# A nanobody interface with ribosome-binding factor A

Target, ribosome-binding factor A: MARSTRPFTAREAGSVDRMRRVNDLLRDTIAEVVSRELKDPRLELALLSVTEVRASRDLRNATVFISAMTAPDSSPEEQSRVGQEAIDALTRAAPFIHRTIRRRLHMKRIPWPSFELDSRIAGSADIQERIRALSESQPSS

Starting nanobody (VHH): QLQLVESGGGLVQAGGSMRLSCAASRNVDLGPMGWHRQAPGKQRELVAKILGGMSEYADSVKGRFTISRDNTKNTVYLQMNSLKVEDTAVYYCAALSRDTGDPYWGQGTQVTVSS

Structure prediction before any mutation:
């Protein structure tokens, strides 16, 4: 049962479905750009995943959540360092990422990406990072 | 529950070749996959990664190692040619879930290159 793709108001139940489709499209596109086109040595040699994108309803901004692979026996300090280096590199590349996804997508507006670590992932995640991630999971609306 | 299982390691003389395999226990949607290695006394390092047909390599292995992936089986391979003693390490398969970003590691396979 196909949904309408025509423009319509965001106030209807279809608004939730449209934002879900937008977020999924952005996630897939940003993941491809990060994987294929960034030439930052730290990003080229890091196993990274874009796990979630949360675009604002006006499509001005999007929070992009990143998972970065760390060894299971890494110290909490090393895990934080690896994660922060990835975020810093992605943040410096935000203009390139934005321009590249604008060339690829036929959306009315391409949100500006802000990158954050997805510290909700199980494993050796620091307890303090999990608490912080839970505190920051209150979306603004 | 996803498990990654490596195979193909062992002993090889310098200049030789070896192929590692890594299979996922389930056909799930994995995003990036890669191979890391850890030599004695060193930190684990990424040597090759693959996502969507794109591959990247550490400088130390460029031109000698080739990563490939069979998406129908969720299997990744590492073809290692012109092996050097410096390539001696435990090699670990790694993957991130495309949807959740959950990390998966294999148990590792020893590659030993003798002169």
């Amino acid at each position: 049962m196909a949904r309408s793709t025509r423009p319509f108001t965001a106030r209807e139940a279809g608004s939730v479905d449209r934002m879900r489709r937008v977020n999924d499209l952005l996630r897939d596109t940003i993941a491809e750009v990060v994987s294929r086109e960034l030439k930052d040595p730290r990003l080229e040699l890091a196993l990274l995943s874009v796990t979630e994108v949360r675009a604002s309803r006006d499509l001005r901004n999007a929070t992009v959540f990143i998972s970065a692979m760390t060894a299971p026996d890494s110290s909490p300090e090393e895990q934080s360092r690896v994660g922060q280096e990835a975020i810093d590199a992605l943040t410096r590349a935000a203009p390139f990422i934005h321009r590249t996804i604008r060339r690829r997508l036929h959306m009315k507006r391409i949100p500006w990406p802000s990158f954050e670590l997805d510290s909700r992932i199980a494993g050796s995640a620091d307890i303090q990072e999990r608490i912080r991630a839970l505190s920051e999971s209150q979306p603004s609306s | 529950q996803l498990q990654l299982v490596e195979s193909g390691g062992g002993l090889v003389q310098a200049g030789g070749s070896m192929r590692l395999s890594c299979a996922a226990s389930r056909n799930v949607d994995l995003g990036p996959m890669g191979w890391h290695r850890q030599a004695p006394g060193k930190q684990r390092e990424l040597v090759a990664k693959i996502l969507g047909g794109m591959s990247e390599y550490a400088d130390s292995v460029k031109g000698r190692f080739t990563i490939s992936r069979d998406n129908t089986k969720n299997t990744v391979y590492l073809q290692m040619n012109s092996l050097k003693v410096e390539d001696t390490a435990v090699y670990y398969c790694a993957a991130l879930s495309r949807d959740t970003g959950d990390p998966y590691w294999g148990q590792g396979t020893q590659v030993t290159v003798s002169s």

## The site

The target presents two strand segments, L48 to T51 and S67 to A68, bordered by the hydrophobic loop residues L47 and M69. Its helices add the charged residues R27, D28, E32, R36 and E44, and a further loop carries D118 and R120. In the starting nanobody, CDR1 meets target L47, CDR2 faces the helices, and CDR3 runs across the strands. Framework residue W105 rests on target M69, A71 and P72.

Numbering is sequential along each chain and follows no antibody scheme. All structures and changes in binding here are predicted, not measured. Each mutant is built from and compared with the template, the best design up to that point. Mutations are always in the nanobody.

## CDR1 and the margins of CDR3

In silico, P32->A + T100->S should lower affinity for the target. In the template, the P32 ring in CDR1 lies against target L47, while T100 in CDR3 only grazes target T51, D118 and I121. The mutant cannot be placed reliably on the target. A poorer fit to L47 is a plausible cause, but the two mutations cannot be separated, and neither is kept.

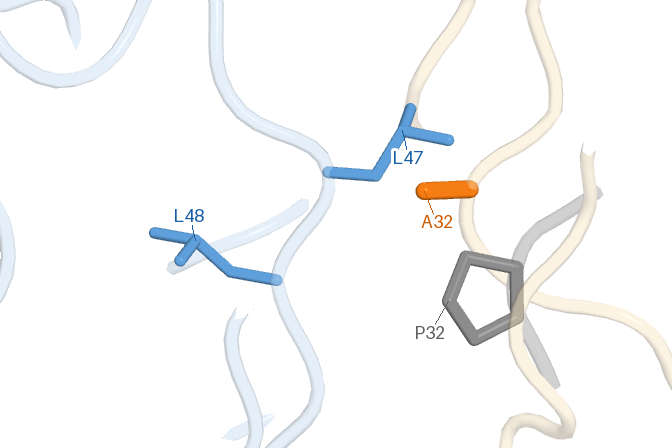
P32->A beside target L47 and L48, with the old side chain gray, the new one orange and target residues blue. Throughout, dashed lines are the polar contacts of just the one model drawn; the text follows the consensus of the predictions, so the two can differ.

Judged against the template, the G34->Y + Y104->L mutant's predicted hold on the target is far looser. The original residues make only glancing contact, G34 with target L47 and Y104 with target M69, and the mutant has no dependable bound structure. A tyrosine ring may not fit where glycine leaves space, although Y104->L could also contribute. The template stays as it is.

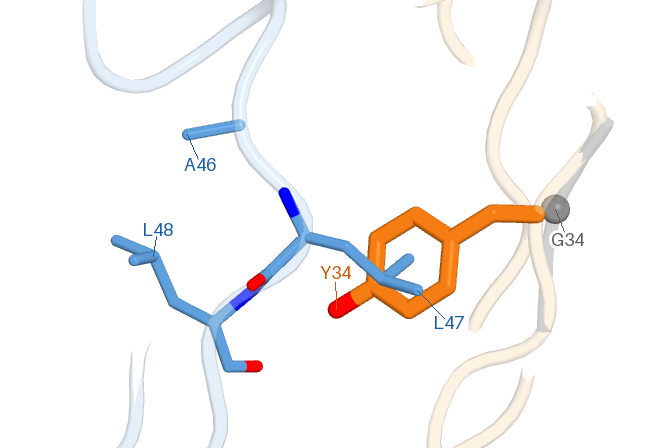
G34->Y near target A46, L47 and L48, with the mutant laid onto the template's pose.

## CDR2 and the target's helices

Engineered into the template, E56->K is predicted to tighten binding. The nanobody's E56 sits close to target E44, bringing two negative charges together. Lysine forms a salt bridge with E44 instead, though it also approaches the positive target K39. Relief of the repulsion from E44 seems to outweigh that drawback. This mutant becomes the template.

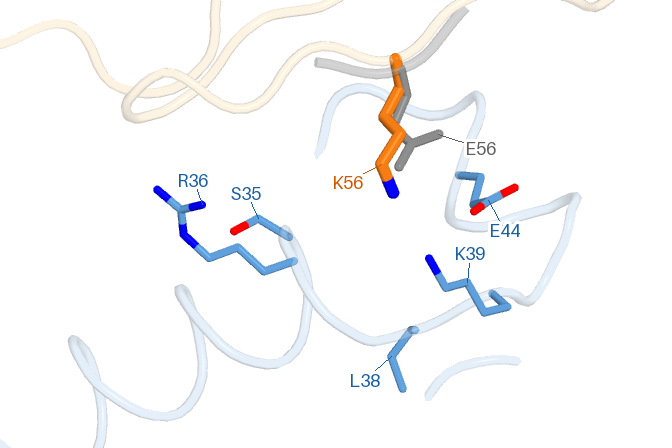
E56->K among target S35, R36, L38, K39 and E44.

By computation, M54->I + A95->F should raise affinity. M54 leans on target R36, and the branched isoleucine covers both S35 and R36. In CDR3, A95 skims target L47 and M69, while phenylalanine skims only M69. Its neighbours gain more: L96 now also reaches target S67 and A68, and the S97 backbone hydrogen-bonds to target S49. The benefit could come from closer packing on the helix, a resettled CDR3, or both. Both mutations are carried forward.

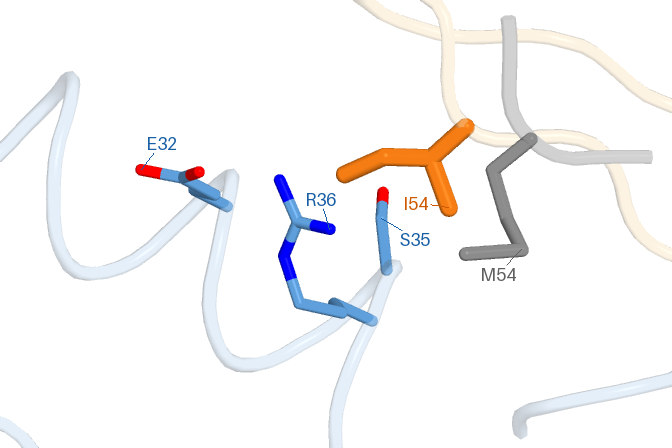
M54->I beside target E32, S35 and R36.

## CDR3 and the target's strands

Compared with the template, the I54->Q + L96->N mutant has a looser modelled hold. Glutamine at 54 keeps contact with target R36 but gives up S35. L96 nestles among target L47, L48, S49, S67, A68 and M69. Asparagine there still lies against L47 and M69, and it hydrogen-bonds to S49, S67 and the L47 backbone. Elsewhere, P32 and S97 lose their contacts with target S49, and R98 no longer rests on target R27. The new polar bonds apparently do not repay the lost packing, though neither mutation can be blamed alone. Both are dropped.

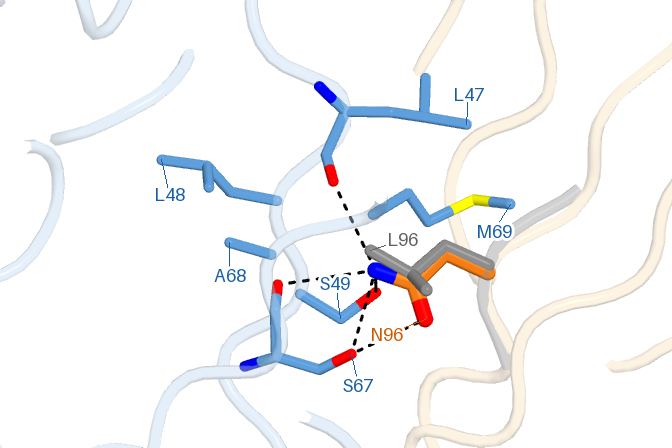
L96->N among target L47, L48, S49, S67, A68 and M69.

Introduced into the template, Y104->F is expected to leave binding about the same. Either ring only brushes target M69, which suggests that the tyrosine hydroxyl adds little. The backbone hydrogen bond from S97 to target S49 disappears without evident cost, so its loss alone is a weak explanation for any drop in predicted affinity. The template keeps Y104.

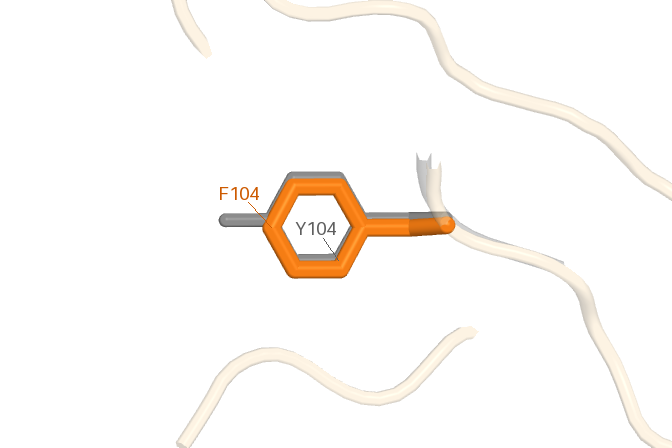
Y104->F, with no target residue close enough to be drawn.

In silico, G101->E should lower affinity sharply. The G101 backbone hydrogen-bonds to target S67, whereas glutamate loses that bond and lies against target R120. Glycine permits close approaches and backbone angles that other residues do not, and CDR3 may need this freedom to reach the strand. Even an oppositely charged neighbour does not appear to compensate, and G101 stays.

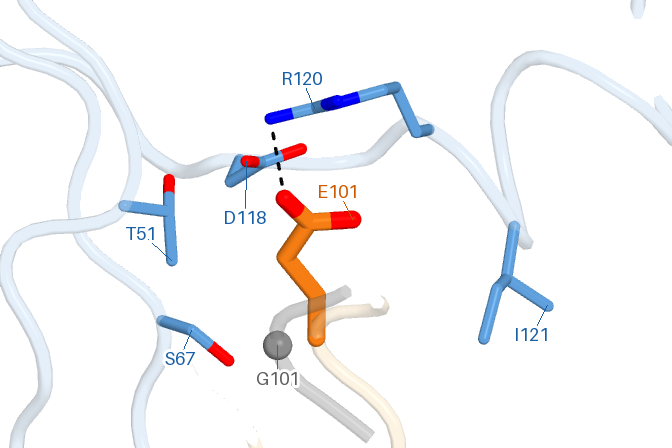
G101->E among target T51, S67, D118, R120 and I121.

Set against the template, the P103->L mutant's computed hold is much looser. P103 sits on target M69, and with leucine no trustworthy complex emerges. Since leucine is also nonpolar, the loss probably reflects proline's compact shape or its restraint of the CDR3 backbone. The proline is retained.

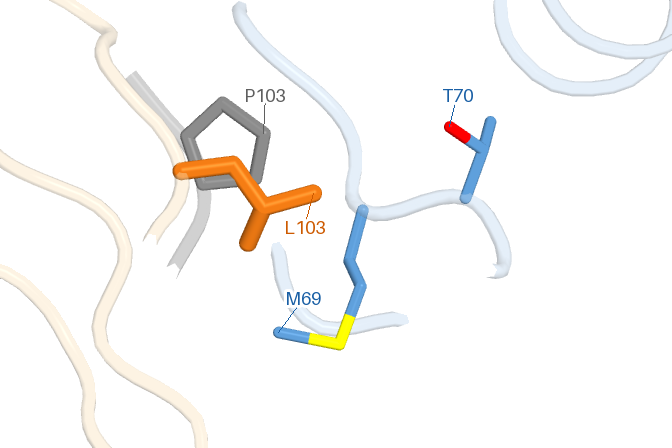
P103->L beside target M69 and T70.

Built into the template, L96->T is predicted to loosen binding greatly. Of the broad patch that leucine covers across both strands, threonine touches only target S49. Framework R44 also parts from target P72, and S97 loses its bond to target S49. Threonine is short and branches next to the backbone, so it probably cannot span the gap between L47 and M69, which even asparagine reaches. L96 remains.

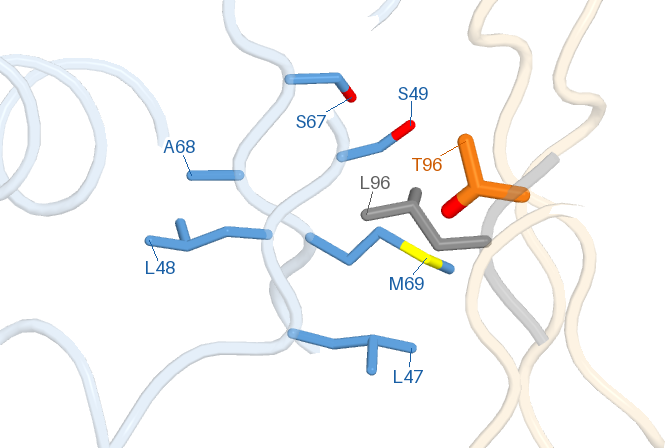
L96->T among target L47, L48, S49, S67, A68 and M69.

## CDR2 and CDR3 across the site

In the model, the reversal K56->E should lower affinity. In the current template K56 lies near target K39 and no longer shows its salt bridge, while glutamate again sits close to target E44. Nearby, I54 shifts from target S35 to E32. Together with the forward mutation, this suggests that avoiding an acid beside E44 matters more than any one salt bridge. The template keeps K56.

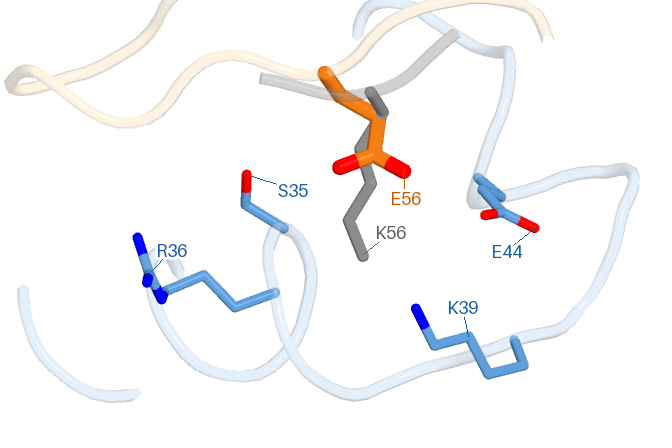
K56->E near target S35, R36, K39 and E44.

Relative to the template, the A94->V + G101->A mutant's predicted grip is looser. Valine at 94 turns a faint contact with target L47 and M69 into full packing. Alanine at 101 meets target D118 but loses the backbone hydrogen bond to target S67, and the bond from S97 to target S49 also goes. The parallel with G101->E points toward position 101, though the valine's own effect is unknown. Neither mutation is adopted.

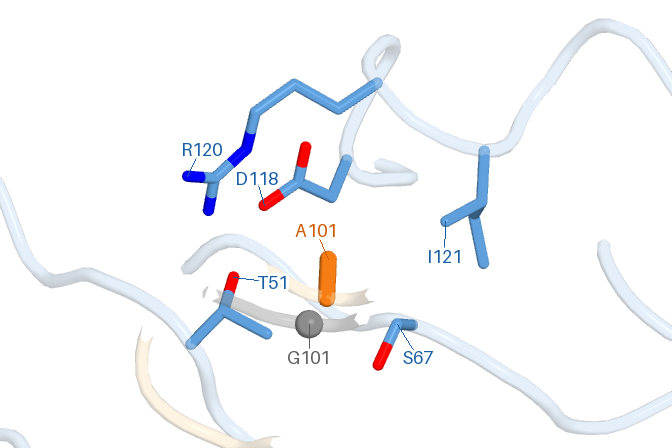
G101->A near target T51, S67, D118, R120 and I121, with the template laid onto the mutant's pose.

Engineered into the template, K49->N is expected to weaken binding severely. K49 in CDR2 hydrogen-bonds to the backbone of target L43, E44 and A46 and lies along E44 and L47. Asparagine retains only the L47 contact. P32 and S97 also lose touch with target S49, while K56 gains a bond to the target S35 backbone. Lysine's long chain and charged tip suit a cluster of backbone carbonyls, which the shorter, neutral amide probably cannot reach. K49 is kept.

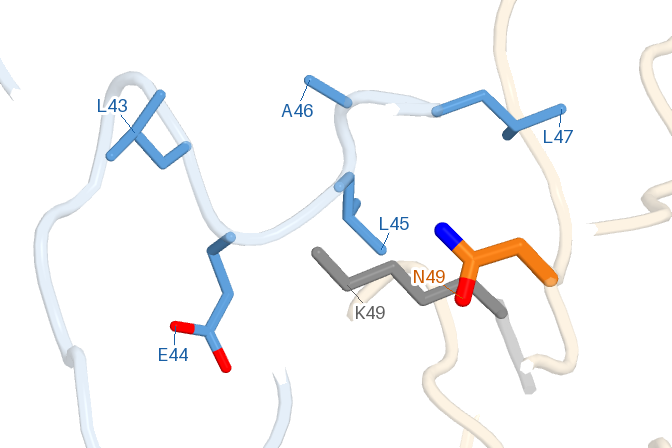
K49->N beside target L43, E44, L45, A46 and L47.

In silico, L96->D should cut affinity steeply. The leucine's broad contact with both strands gives way to a mutant with no reliable placement. Aspartate is shorter and would bring a charge between target L47 and M69, where shedding its water is likely to be costly. As with asparagine and threonine, a polar residue seems a poor match here. The template is unchanged.

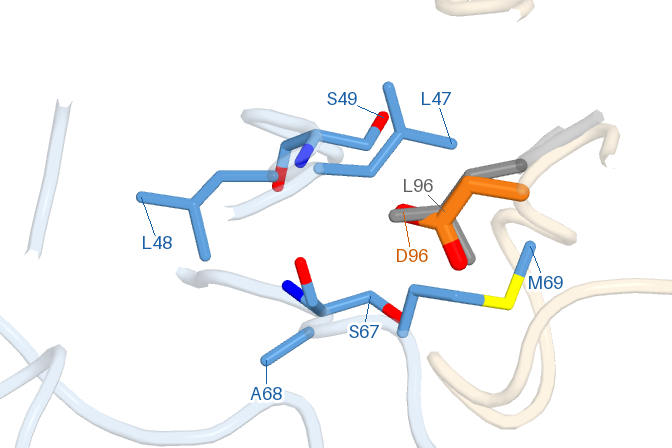
L96->D among target L47, L48, S49, S67, A68 and M69, with the mutant laid onto the template's pose.

Judged against the template, the G53->S mutant's modelled hold is firmer. G53 has no consistent contact with the target, and serine only just reaches target R36, while the adjacent I54 adds contact with target E32. Serine's own contact hardly explains the gain, but it may steady the CDR2 turn and help seat I54 on the helix. This mutant becomes the template.

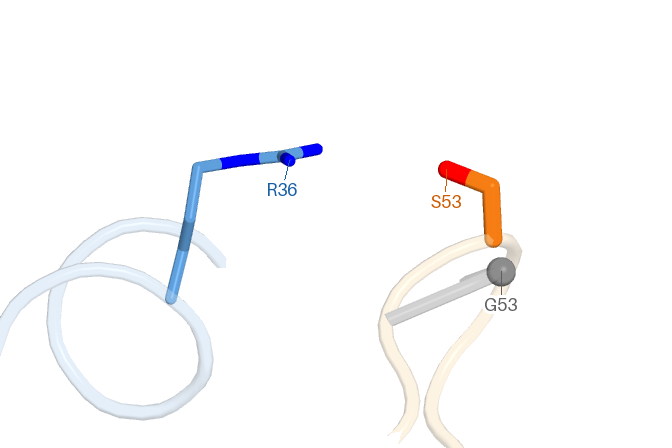
G53->S beside target R36.

## CDR1 at target L47

Placed in the template, G34->R is predicted to loosen binding drastically. G34 lies at the edge of contact with target L47, and the arginine mutant cannot be positioned with confidence. This mutation stands alone, so position 34 is responsible. Arginine and the earlier tyrosine are both bulky, which makes lack of room a likely shared cause. G34 stays.

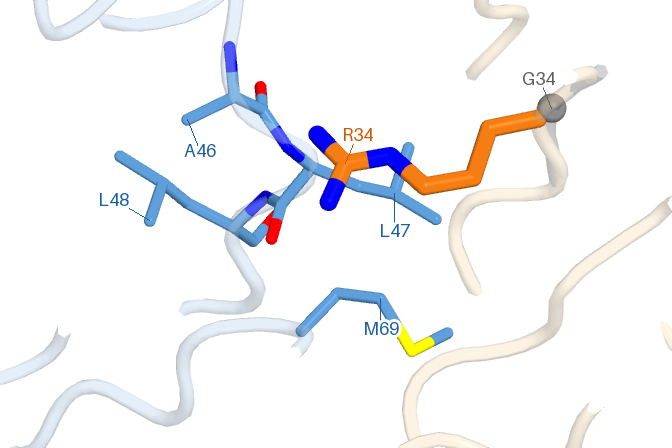
G34->R near target A46, L47, L48 and M69, with the mutant laid onto the template's pose.

By computation, P32->V should lower affinity substantially. Proline contacts target L47 and S49, but valine keeps only L47. The effect spreads: K49 loses its bond to the target E44 backbone, L51 leaves target A31, and S97 loses its bond to target S49. Alanine and valine both lack proline's ring, which may fit this surface and also help position the neighbouring loops. P32 is retained.

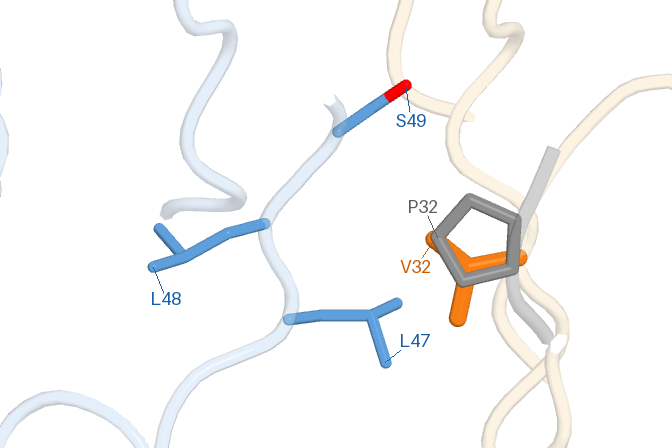
P32->V beside target L47, L48 and S49.

## The whole interface

The best design overall carries G53->S + M54->I + E56->K + A95->F. It is predicted to bind far better than the starting nanobody, and its interface is modelled with confidence.

Its sequence: QLQLVESGGGLVQAGGSMRLSCAASRNVDLGPMGWHRQAPGKQRELVAKILGSISKYADSVKGRFTISRDNTKNTVYLQMNSLKVEDTAVYYCAFLSRDTGDPYWGQGTQVTVSS

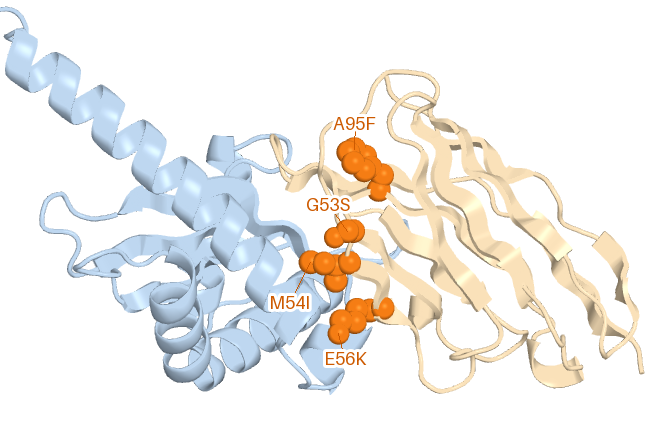
The final complex, with the target pale blue, the nanobody pale orange and the side chains that differ from the start as orange spheres.

The predictions favor a closely fitted nonpolar surface over target L47 and M69. Leucine at nanobody position 96 spans this patch, flanked by prolines at 32 and 103. Polar residues at 96 and replacements for either proline fare poorly. W105 extends the contact along target M69 to P72, and R98 forms a salt bridge with target D28, though neither is varied here.

Around that core, the predictions favor lysine at 49 to reach the target backbone, glycine at 101 to bond with target S67, and glycine over a bulky residue at 34. Along the helices they prefer serine at 53 and lysine over glutamate at 56, where the lysine ends up against target R36 and bonded to its backbone. Isoleucine at 54 and phenylalanine at 95 are supported only as a pair, while position 104 accepts tyrosine or phenylalanine. The main changes to avoid appear to be shortening 49 or 96, crowding 34 or 101, removing the prolines, and placing an acid beside target E44.